The target is the antitoxin VbhA domain-containing protein from Polyangiaceae, and the binder is a nanobody; each chain is numbered sequentially from its first residue.

Target sequence: MRSKTETVAGLRRMLNEMLAARERGESAPRLSRTQGYMDGYMRALLDSGQVTRQELLEIVAVERARVSGPATAEIHPASLSA

Starting nanobody: QVQLQESGGGLVQAGGSLRLSCAASGNIEPGSLMGWYRQAPGKEREFVAGIVRSGEAVYADSVKGRFTISRDNAKNTVYLQMNSLKPEDTAVYYCAVREELLFRVLEGRNYWGQGTQVTVSS

Here is the predicted structure of the unmutated complex.
């Protein structure tokens, strides 16, 4: 079976590819299907105990920062509530 | 809900250094990335650096080797040490917190500070 290091590297690669597709303007239905697949994959890793919840969240955050760089698409003029 | 307060901006000569601070109030999710973006006049806001609670950091290529991000988890504060500053580093620097949603990875919540001006004179 793959080591934790190899498993995490695979996860990072899959996240990078999905987030890059979003940056390229991939269609919403295709992104939604990819997100479902990604969510299932992360769920399996979490349930099997291979990674913790915090590790998964941090991996996602780091890969988003690597790919999305500028967060302009998700910035609103008033990101504070009301 | 999170509020962010930046400090440490100012005017500095090329080659100089500045240290930015950003204190977050409210509850920060453990997996959140804290970081910095910047926006120069007439340009899009761009990512500068980010750091997660465990200490893993990510930098934009343009600042690698010159800027260092660090995080004090007990104070919910992030710092950006900016060395070897260049005129092209002139921008408004915005602190940001990104909260991820584990099973909705294409979604999430961004919180932004008001921004602090950094001006590097030649």
């Amino acid at each position: 079976m793959r080591s934790k290091t190899e498993t995490v590297a695979g996860l990072r690669r899959m996240l990078n590819e999905m987030l890059a597709a979003r940056e390229r303007g991939e269609s919403a239905p295709r992104l939604s299907r990819t997100q479902g697949y990604m969510d299932g994959y992360m769920r399996a890793l979490l349930d099997s105990g291979q990674v913790t919840r915090q590790e998964l969240l941090e991996i996602v955050a780091v890969e988003r920062a690597r790919v999305s760089g500028p967060a302009t698409a998700e910035i609103h003029p008033a990101s504070l509530s009301a | 809900q999170v509020q962010l307060q930046e400090s440490g901006g100012g005017l500095v000569q090329a080659g100089g250094s500045l240290r930015l601070s950003c204190a977050a109030s409210g509850n920060i999710e453990p997996g959140s990335l804290m970081g910095w973006y910047r926006q120069a006049p007439g340009k899009e806001r761009e990512f500068v650096a980010g750091i997660v609670r465990s200490g893993e950091a990510v930098y934009a290529d343009s600042v690698k080797g010159r800027f260092t991000i660090s995080r004090d988890n007990a104070k919910n504060t992030v710092y950006l040490q900016m060395n070897s500053l260049k005129p092209e580093d002139t921008a408004v620097y915005y602190c940001a917190v990104r909260e991820e949603l584990l099973f909705r990875v294409l979604e999430g919540r961004n919180y932004w500070g008001q921004g602090t001006q950094v001006t590097v004179s030649s």

Every structure and effect described below was computed by a structural model, and although the effects are likely, none has been verified by measurement.

### Trial 1: V58A and R104D

Engagement of the target by the variant carrying V58A (CDR2) and R104D (CDR3) was predicted to persist essentially unchanged, and the baseline stayed as it was. Binder Val58 had packed against target Val62, Ala65 and Arg66; the smaller Ala58 only grazed Val62 and Arg66. Arg104 had merely brushed target Gln35 and Asp39, whereas Asp104 hydrogen-bonded to Gln35. That new bond may have offset the thinner packing.

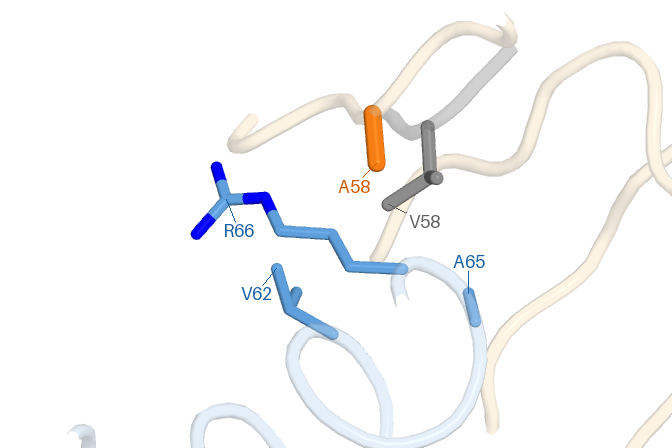
V58A on the binder, with the old side chain in gray, the new one in orange and target residues Val62, Ala65 and Arg66 in blue. Throughout, dashed lines are the polar contacts of just the one model drawn; the text counts only contacts that most of the models share.

### Trial 2: P30I, R104N and G108H

Applied to this binder, P30I (CDR1) with R104N and G108H (both CDR3) was predicted to be beneficial for binding the target, and all three swaps entered the baseline. Pro30 had only skimmed target Gln54 and Glu58, while Ile30 packed on Gln54. Asn104 hydrogen-bonded to target Gln35, and His108 both packed on and hydrogen-bonded to target Arg64, where Gly108 had made no steady contact. The gain plausibly reflects these added contacts, though their shares cannot be separated.

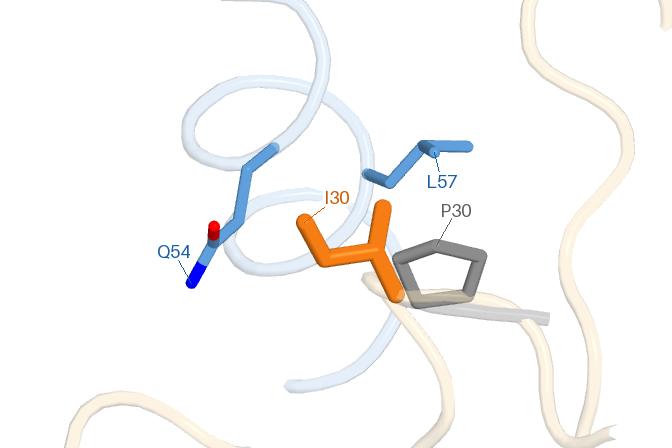
P30I on the binder, near target residues Gln54 and Leu57.

### Trial 3: E56Y, V58Q and H108K

Basically, E56Y and V58Q (both CDR2) with H108K (CDR3) pushed predicted binding sharply downward, and the baseline was kept. In it, binder Glu56 formed salt bridges with target Arg12 and Arg66, Val58 packed on Val62, Ala65 and Arg66, and His108 engaged Arg64. The model found no dependable placement for the variant, so its new contacts cannot be read. Loss of the negative charge at position 56 may have contributed, since tyrosine cannot form those salt bridges.

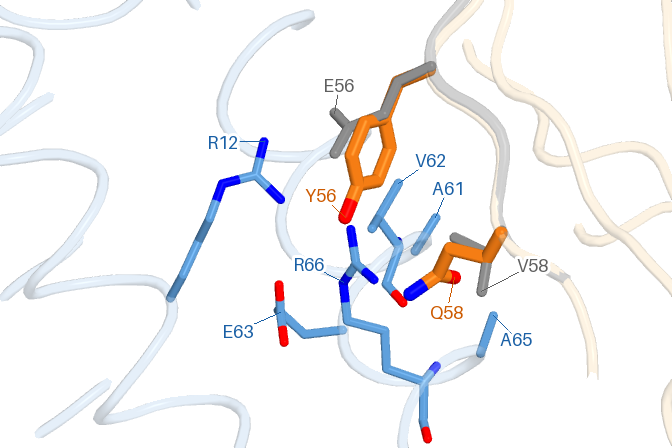
V58Q and E56Y, laid onto the earlier design's pose, near target residues Arg12, Ala61, Val62, Glu63, Ala65 and Arg66.

### Trial 4: E100V and N110H

It was binding to the target that was assessed for the variant with E100V and N110H (both CDR3), and it was predicted to bind less strongly than the baseline, which stood. Binder Glu100 had packed on target Val60 and Ala61 and formed a salt bridge with Arg64. Val100 kept the packing but, being uncharged, could not keep the salt bridge, a likely part of the loss. Position 110 remained peripheral, near target Glu74, and the backbone hydrogen bond from binder Glu107 to Arg64 also disappeared.

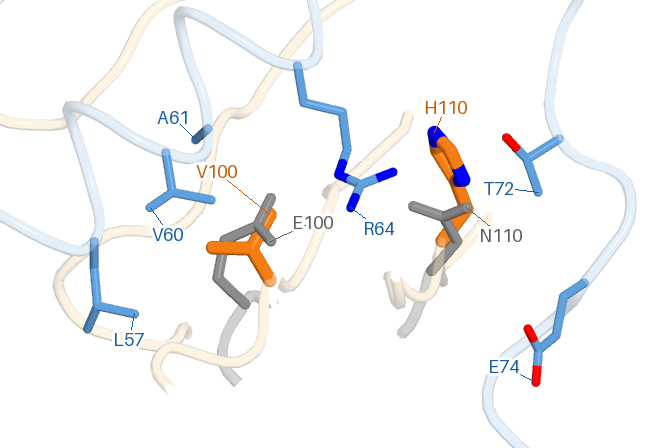
E100V and N110H on the binder, near target residues Leu57, Val60, Ala61, Arg64, Thr72 and Glu74.

### Trial 5: L106F and H108K

Engagement of the target by the variant with L106F and H108K (both CDR3) was predicted to wane, so neither swap was carried forward. Binder Leu106 had packed on target Met18, Arg22, Leu31 and Gln35, with backbone hydrogen bonds to Arg22 and Gln35. Phe106 kept the first three packing contacts but lost the one to Gln35 and both hydrogen bonds. Lys108 still packed on target Arg64, but its like charge probably made a poorer neighbor than histidine. Glu107 again lost its backbone bond to Arg64.

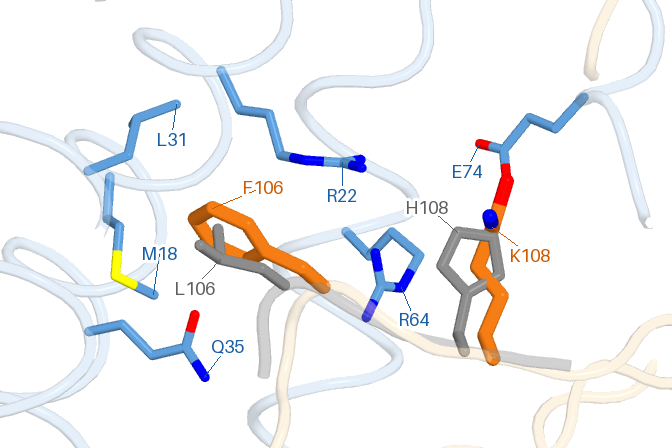
L106F and H108K on the binder, near target residues Met18, Arg22, Leu31, Gln35, Arg64 and Glu74.

### Trial 6: E56R, V58I, N104R and H108E

Applied to this binder, E56R and V58I (CDR2) with N104R and H108E (CDR3) was predicted to be detrimental to binding the target, and the baseline held. Arg56 replaced the salt bridges of Glu56 with a like charge near target Arg12, a probable cost. Ile58 no longer packed on Val62, and Arg104 lost the hydrogen bond to Gln35. Glu108 did form a salt bridge with target Arg64, but the variant as a whole still fell behind.

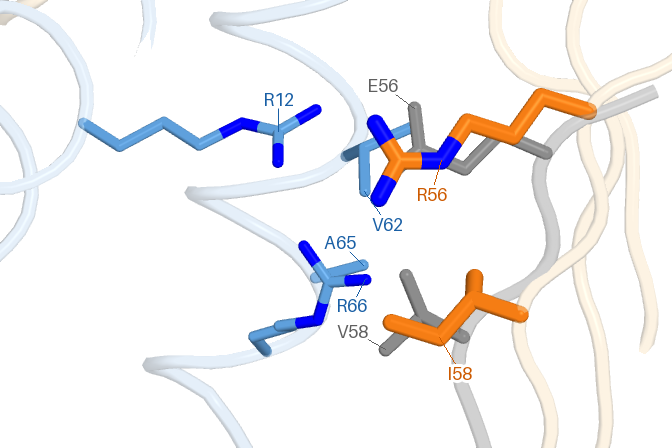
V58I and E56R on the binder, near target residues Arg12, Val62, Ala65 and Arg66.

### Trial 7: G31Y, L102M and L106F

Basically, G31Y (CDR1) with L102M and L106F (both CDR3) pushed predicted binding downward, leaving the baseline in place. Binder Gly31 had lightly touched target Leu57, Glu58 and Ala61; Tyr31 found no steady contact, and neighboring Ile30 lost its packing on Gln54. Met102 added packing on target Arg53, and Phe106 added Leu19 but lost the backbone bond to Gln35. The bulk of Tyr31 may have disturbed the CDR1 contacts, though the three swaps were not tested apart.

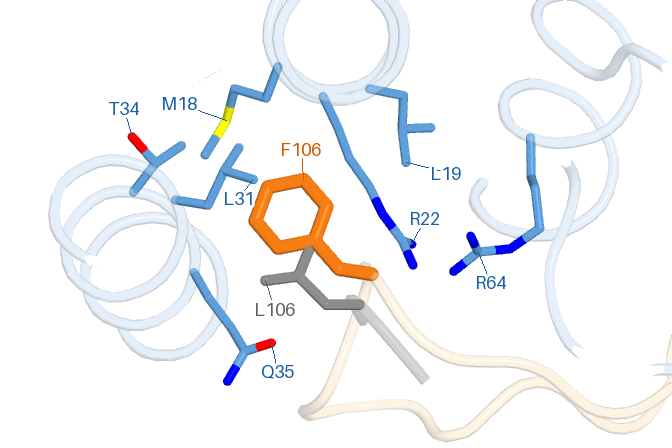
L106F on the binder, near target residues Met18, Leu19, Arg22, Leu31, Thr34, Gln35 and Arg64.

### Trial 8: R53W, R98M, E107K and N110T

It was binding to the target that was assessed for the variant with R53W (CDR2) and R98M, E107K and N110T (all CDR3), and it was predicted to bind about as strongly as the baseline, which was retained. Trp53 kept the backbone hydrogen bond to target Glu58. Met98 removed a positive charge from beside target Arg64 but touched that residue only lightly. Lys107 lost its backbone bond to Arg64, and position 110 stayed marginal. Relief from like charge may have balanced the lost contacts.

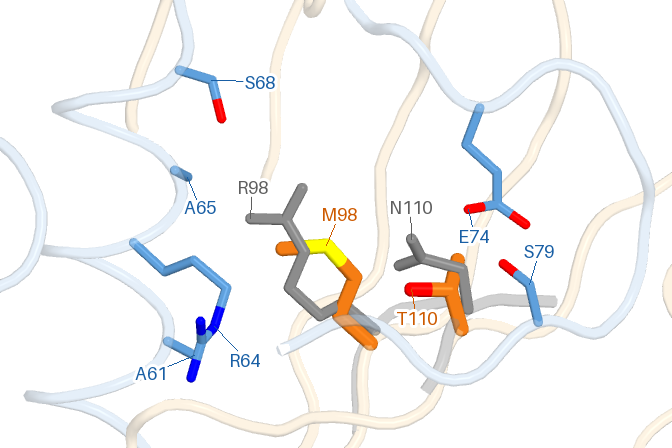
R98M and N110T on the binder, near target residues Ala61, Arg64, Ala65, Ser68, Glu74 and Ser79.

### Trial 9: G31R and L33D

Engagement of the target by the variant with G31R and L33D (both CDR1) was predicted to wane severely, and the baseline was unchanged. Binder Leu33 had packed on target Ala61, while Gly31 made only slight contacts nearby. The model gave no trustworthy placement for either new side chain. A plausible reason is that Asp33 put a charge where a nonpolar side chain had met alanine.

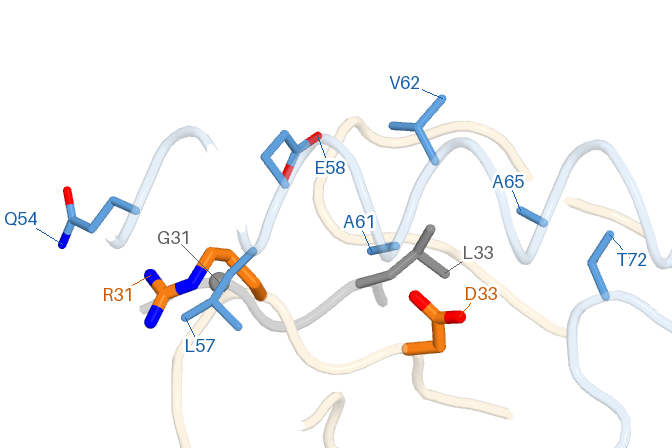
L33D and G31R on the binder, near target residues Gln54, Leu57, Glu58, Ala61, Val62, Ala65 and Thr72.

### Trial 10: E29F and G31Y

Applied to this binder, E29F with G31Y (both CDR1) was predicted to be detrimental to binding the target, and neither swap was kept. Binder Glu29 had just reached target Arg53, and Gly31 had skimmed Leu57, Glu58 and Ala61. Neither new aromatic side chain made a steady contact. The whole pose shifted: Ser32 gained packing on target Leu57, but Ile30 lost Gln54. The two larger side chains may have fitted poorly here.

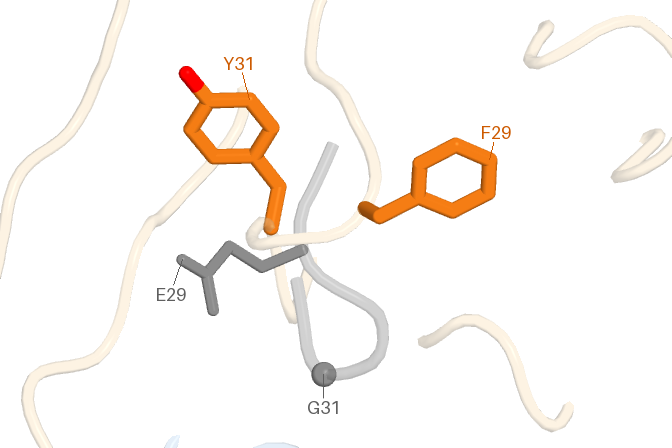
G31Y and E29F, with the old binder laid onto the new pose and no target residue close enough to be drawn.

### Trial 11: E29Q and R98Q

Basically, E29Q (CDR1) with R98Q (CDR3) pushed predicted binding upward, and both swaps joined the baseline. Gln29 packed on target Leu57, where Glu29 had made only a light contact with Arg53. Arg98 had packed on target Arg64 despite the like charge; the side chain of Gln98 instead hydrogen-bonded to the backbone of Ala61. Removing that repulsion while adding a hydrogen bond probably helped, even though binder Glu44 lost its packing on Pro70.

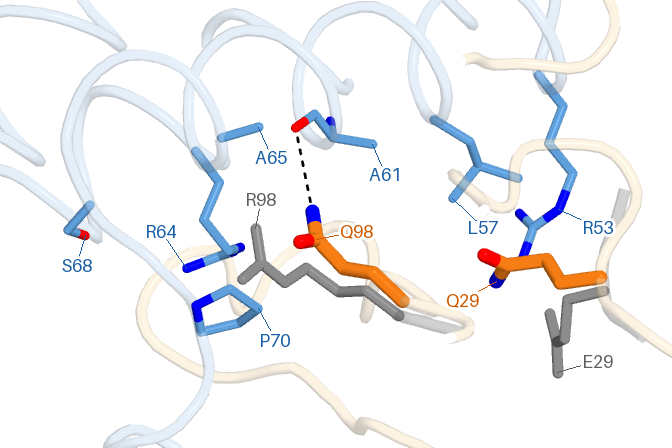
R98Q and E29Q on the binder, near target residues Arg53, Leu57, Ala61, Arg64, Ala65, Ser68 and Pro70.

### Trial 12: Q98L and N110F

It was binding to the target that was assessed for the variant with Q98L and N110F (both CDR3), and it was predicted to bind less strongly than the baseline, which remained. Leu98 packed on target Ala61 and Arg64 but, being nonpolar, could not keep the hydrogen bond to the backbone of Ala61, a likely cost. Phe110 merely grazed target Pro77, and binder Val58 lost its packing on Ala65.

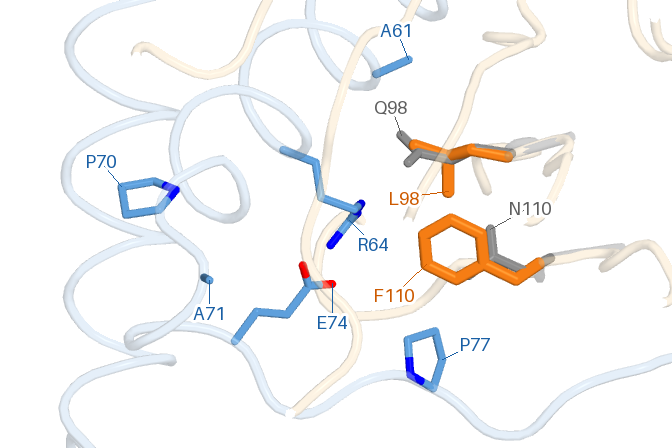
N110F and Q98L on the binder, near target residues Ala61, Arg64, Pro70, Ala71, Glu74 and Pro77.

### Trial 13: L33D and N104L

Engagement of the target by the variant with L33D (CDR1) and N104L (CDR3) was predicted to wane severely, so the baseline stood. Leu33 had packed on target Ala61, and Asn104 had hydrogen-bonded to Gln35, with a backbone bond to Asp39. No reliable placement emerged for the variant. Both swaps mismatched polarity, which may explain the drop, but their effects cannot be divided.

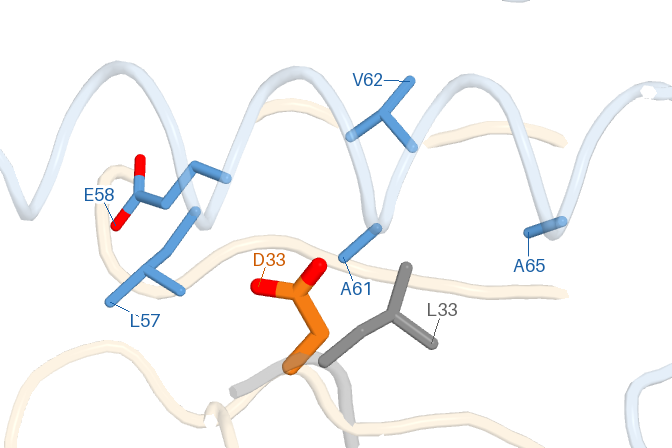
L33D, laid onto the earlier design's pose, near target residues Leu57, Glu58, Ala61, Val62 and Ala65.

### Trial 14: I30Y, N104I, R109E and Y111L

Applied to this binder, I30Y (CDR1) with N104I, R109E and Y111L (all CDR3) was predicted to be detrimental to binding the target, and the baseline was kept. Tyr30 only brushed target Gln54 and Glu58, losing the packing of Ile30. Ile104 stayed near Gln35 and Asp39 but lost both hydrogen bonds; its nonpolar side chain could not replace the one to Gln35. Positions 109 and 111 had no steady target contact before or after.

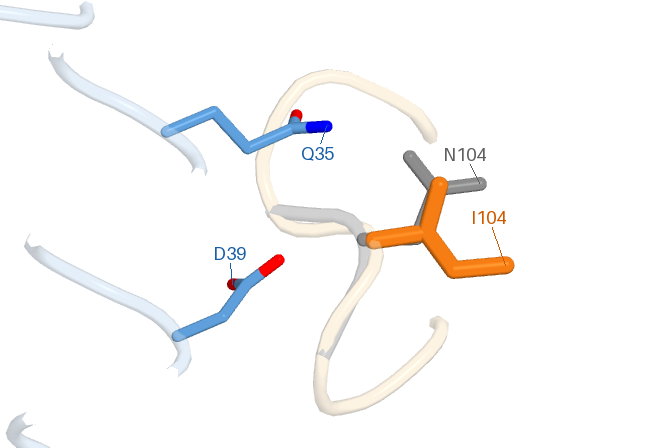
N104I on the binder, near target residues Gln35 and Asp39.

### Trial 15: S32A, A57T, L101I and E107K

Basically, S32A (CDR1), A57T (CDR2), and L101I and E107K (both CDR3) pushed predicted binding upward, and all four were carried forward. Their own contacts scarcely explain it: positions 32 and 101 touched nothing steadily, Thr57 only skimmed target Arg66, and Lys107 kept the backbone hydrogen bond to Arg64. Elsewhere, Gln98 gained packing on Arg64, and Val105 gained a backbone bond to Asp39 but lost packing on Val60. The cause remains open.

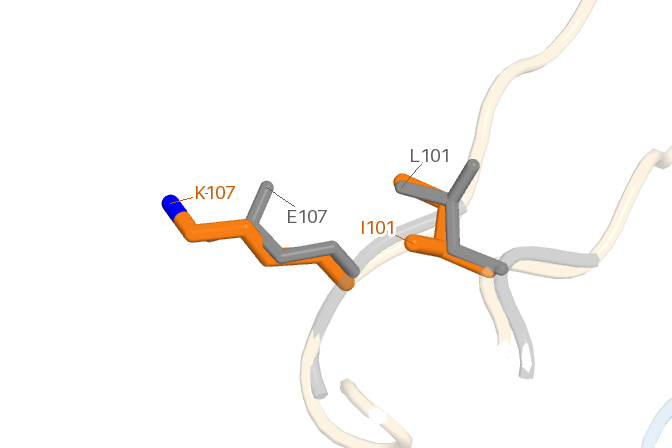
E107K and L101I on the binder, with no target residue close enough to be drawn.

### Trial 16: Q29L, S54T and E100D

It was binding to the target that was assessed for the variant with Q29L (CDR1), S54T (CDR2) and E100D (CDR3), and it was predicted to bind far less strongly than the baseline. Leu29 lost its packing on target Leu57. Thr54 kept a hydrogen bond to Glu58 but lost the backbone one. Asp100 packed on Leu57 and no longer formed the salt bridge with Arg64, perhaps because its side chain is shorter than glutamate's. The pose also shifted, so no single swap can be blamed.

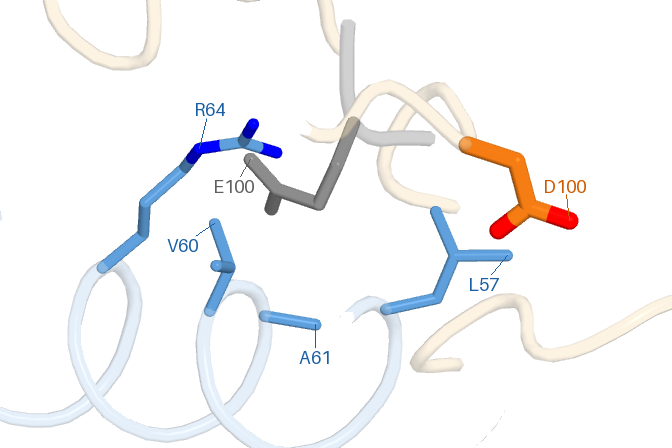
E100D on the binder, near target residues Leu57, Val60, Ala61 and Arg64.

### The final design and what the target favors

The baseline set in trial 15 therefore remained the best design, and it was predicted to bind far more strongly than the starting nanobody.

Final nanobody: QVQLQESGGGLVQAGGSLRLSCAASGNIQIGALMGWYRQAPGKEREFVAGIVRSGETVYADSVKGRFTISRDNAKNTVYLQMNSLKPEDTAVYYCAVQEEILFNVLKHRNYWGQGTQVTVSS

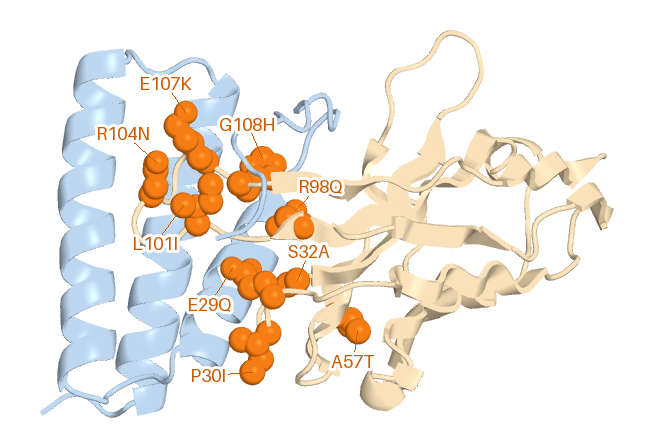
The whole final complex, with the target in pale blue, the binder in pale orange and the side chains that differ from the start as orange spheres.

The predictions favor a binder that matches a helical surface combining nonpolar patches with several arginines. Binder Glu56 faced target Arg12 and Arg66, and Glu100 faced Arg64; every replacement at either position accompanied a loss, even the shorter aspartate at 100. Near Arg64, glutamine at 98 and histidine at 108 looked better suited than positively charged side chains.

Nonpolar side chains appear to suit positions 33, 58 and 106. Both variants with aspartate at 33 fell far behind, and both with phenylalanine at 106 lost ground, so leucine seems preferable at each. Valine at 58 is a reasonable choice, although alanine was tolerated in one combination. At 104, asparagine, which hydrogen-bonded to target Gln35, was favored over arginine, leucine or isoleucine. In CDR1, isoleucine at 30 and glutamine at 29 belonged to improved designs, while large side chains at 31 never did.

Most swaps were tested together, so these remain preferences rather than isolated effects. Position 110 offered little in any form tried. The safest course the predictions suggest is to preserve the acidic contacts with the arginines, keep charge out of the nonpolar patch around Ala61, and avoid bulk at position 31.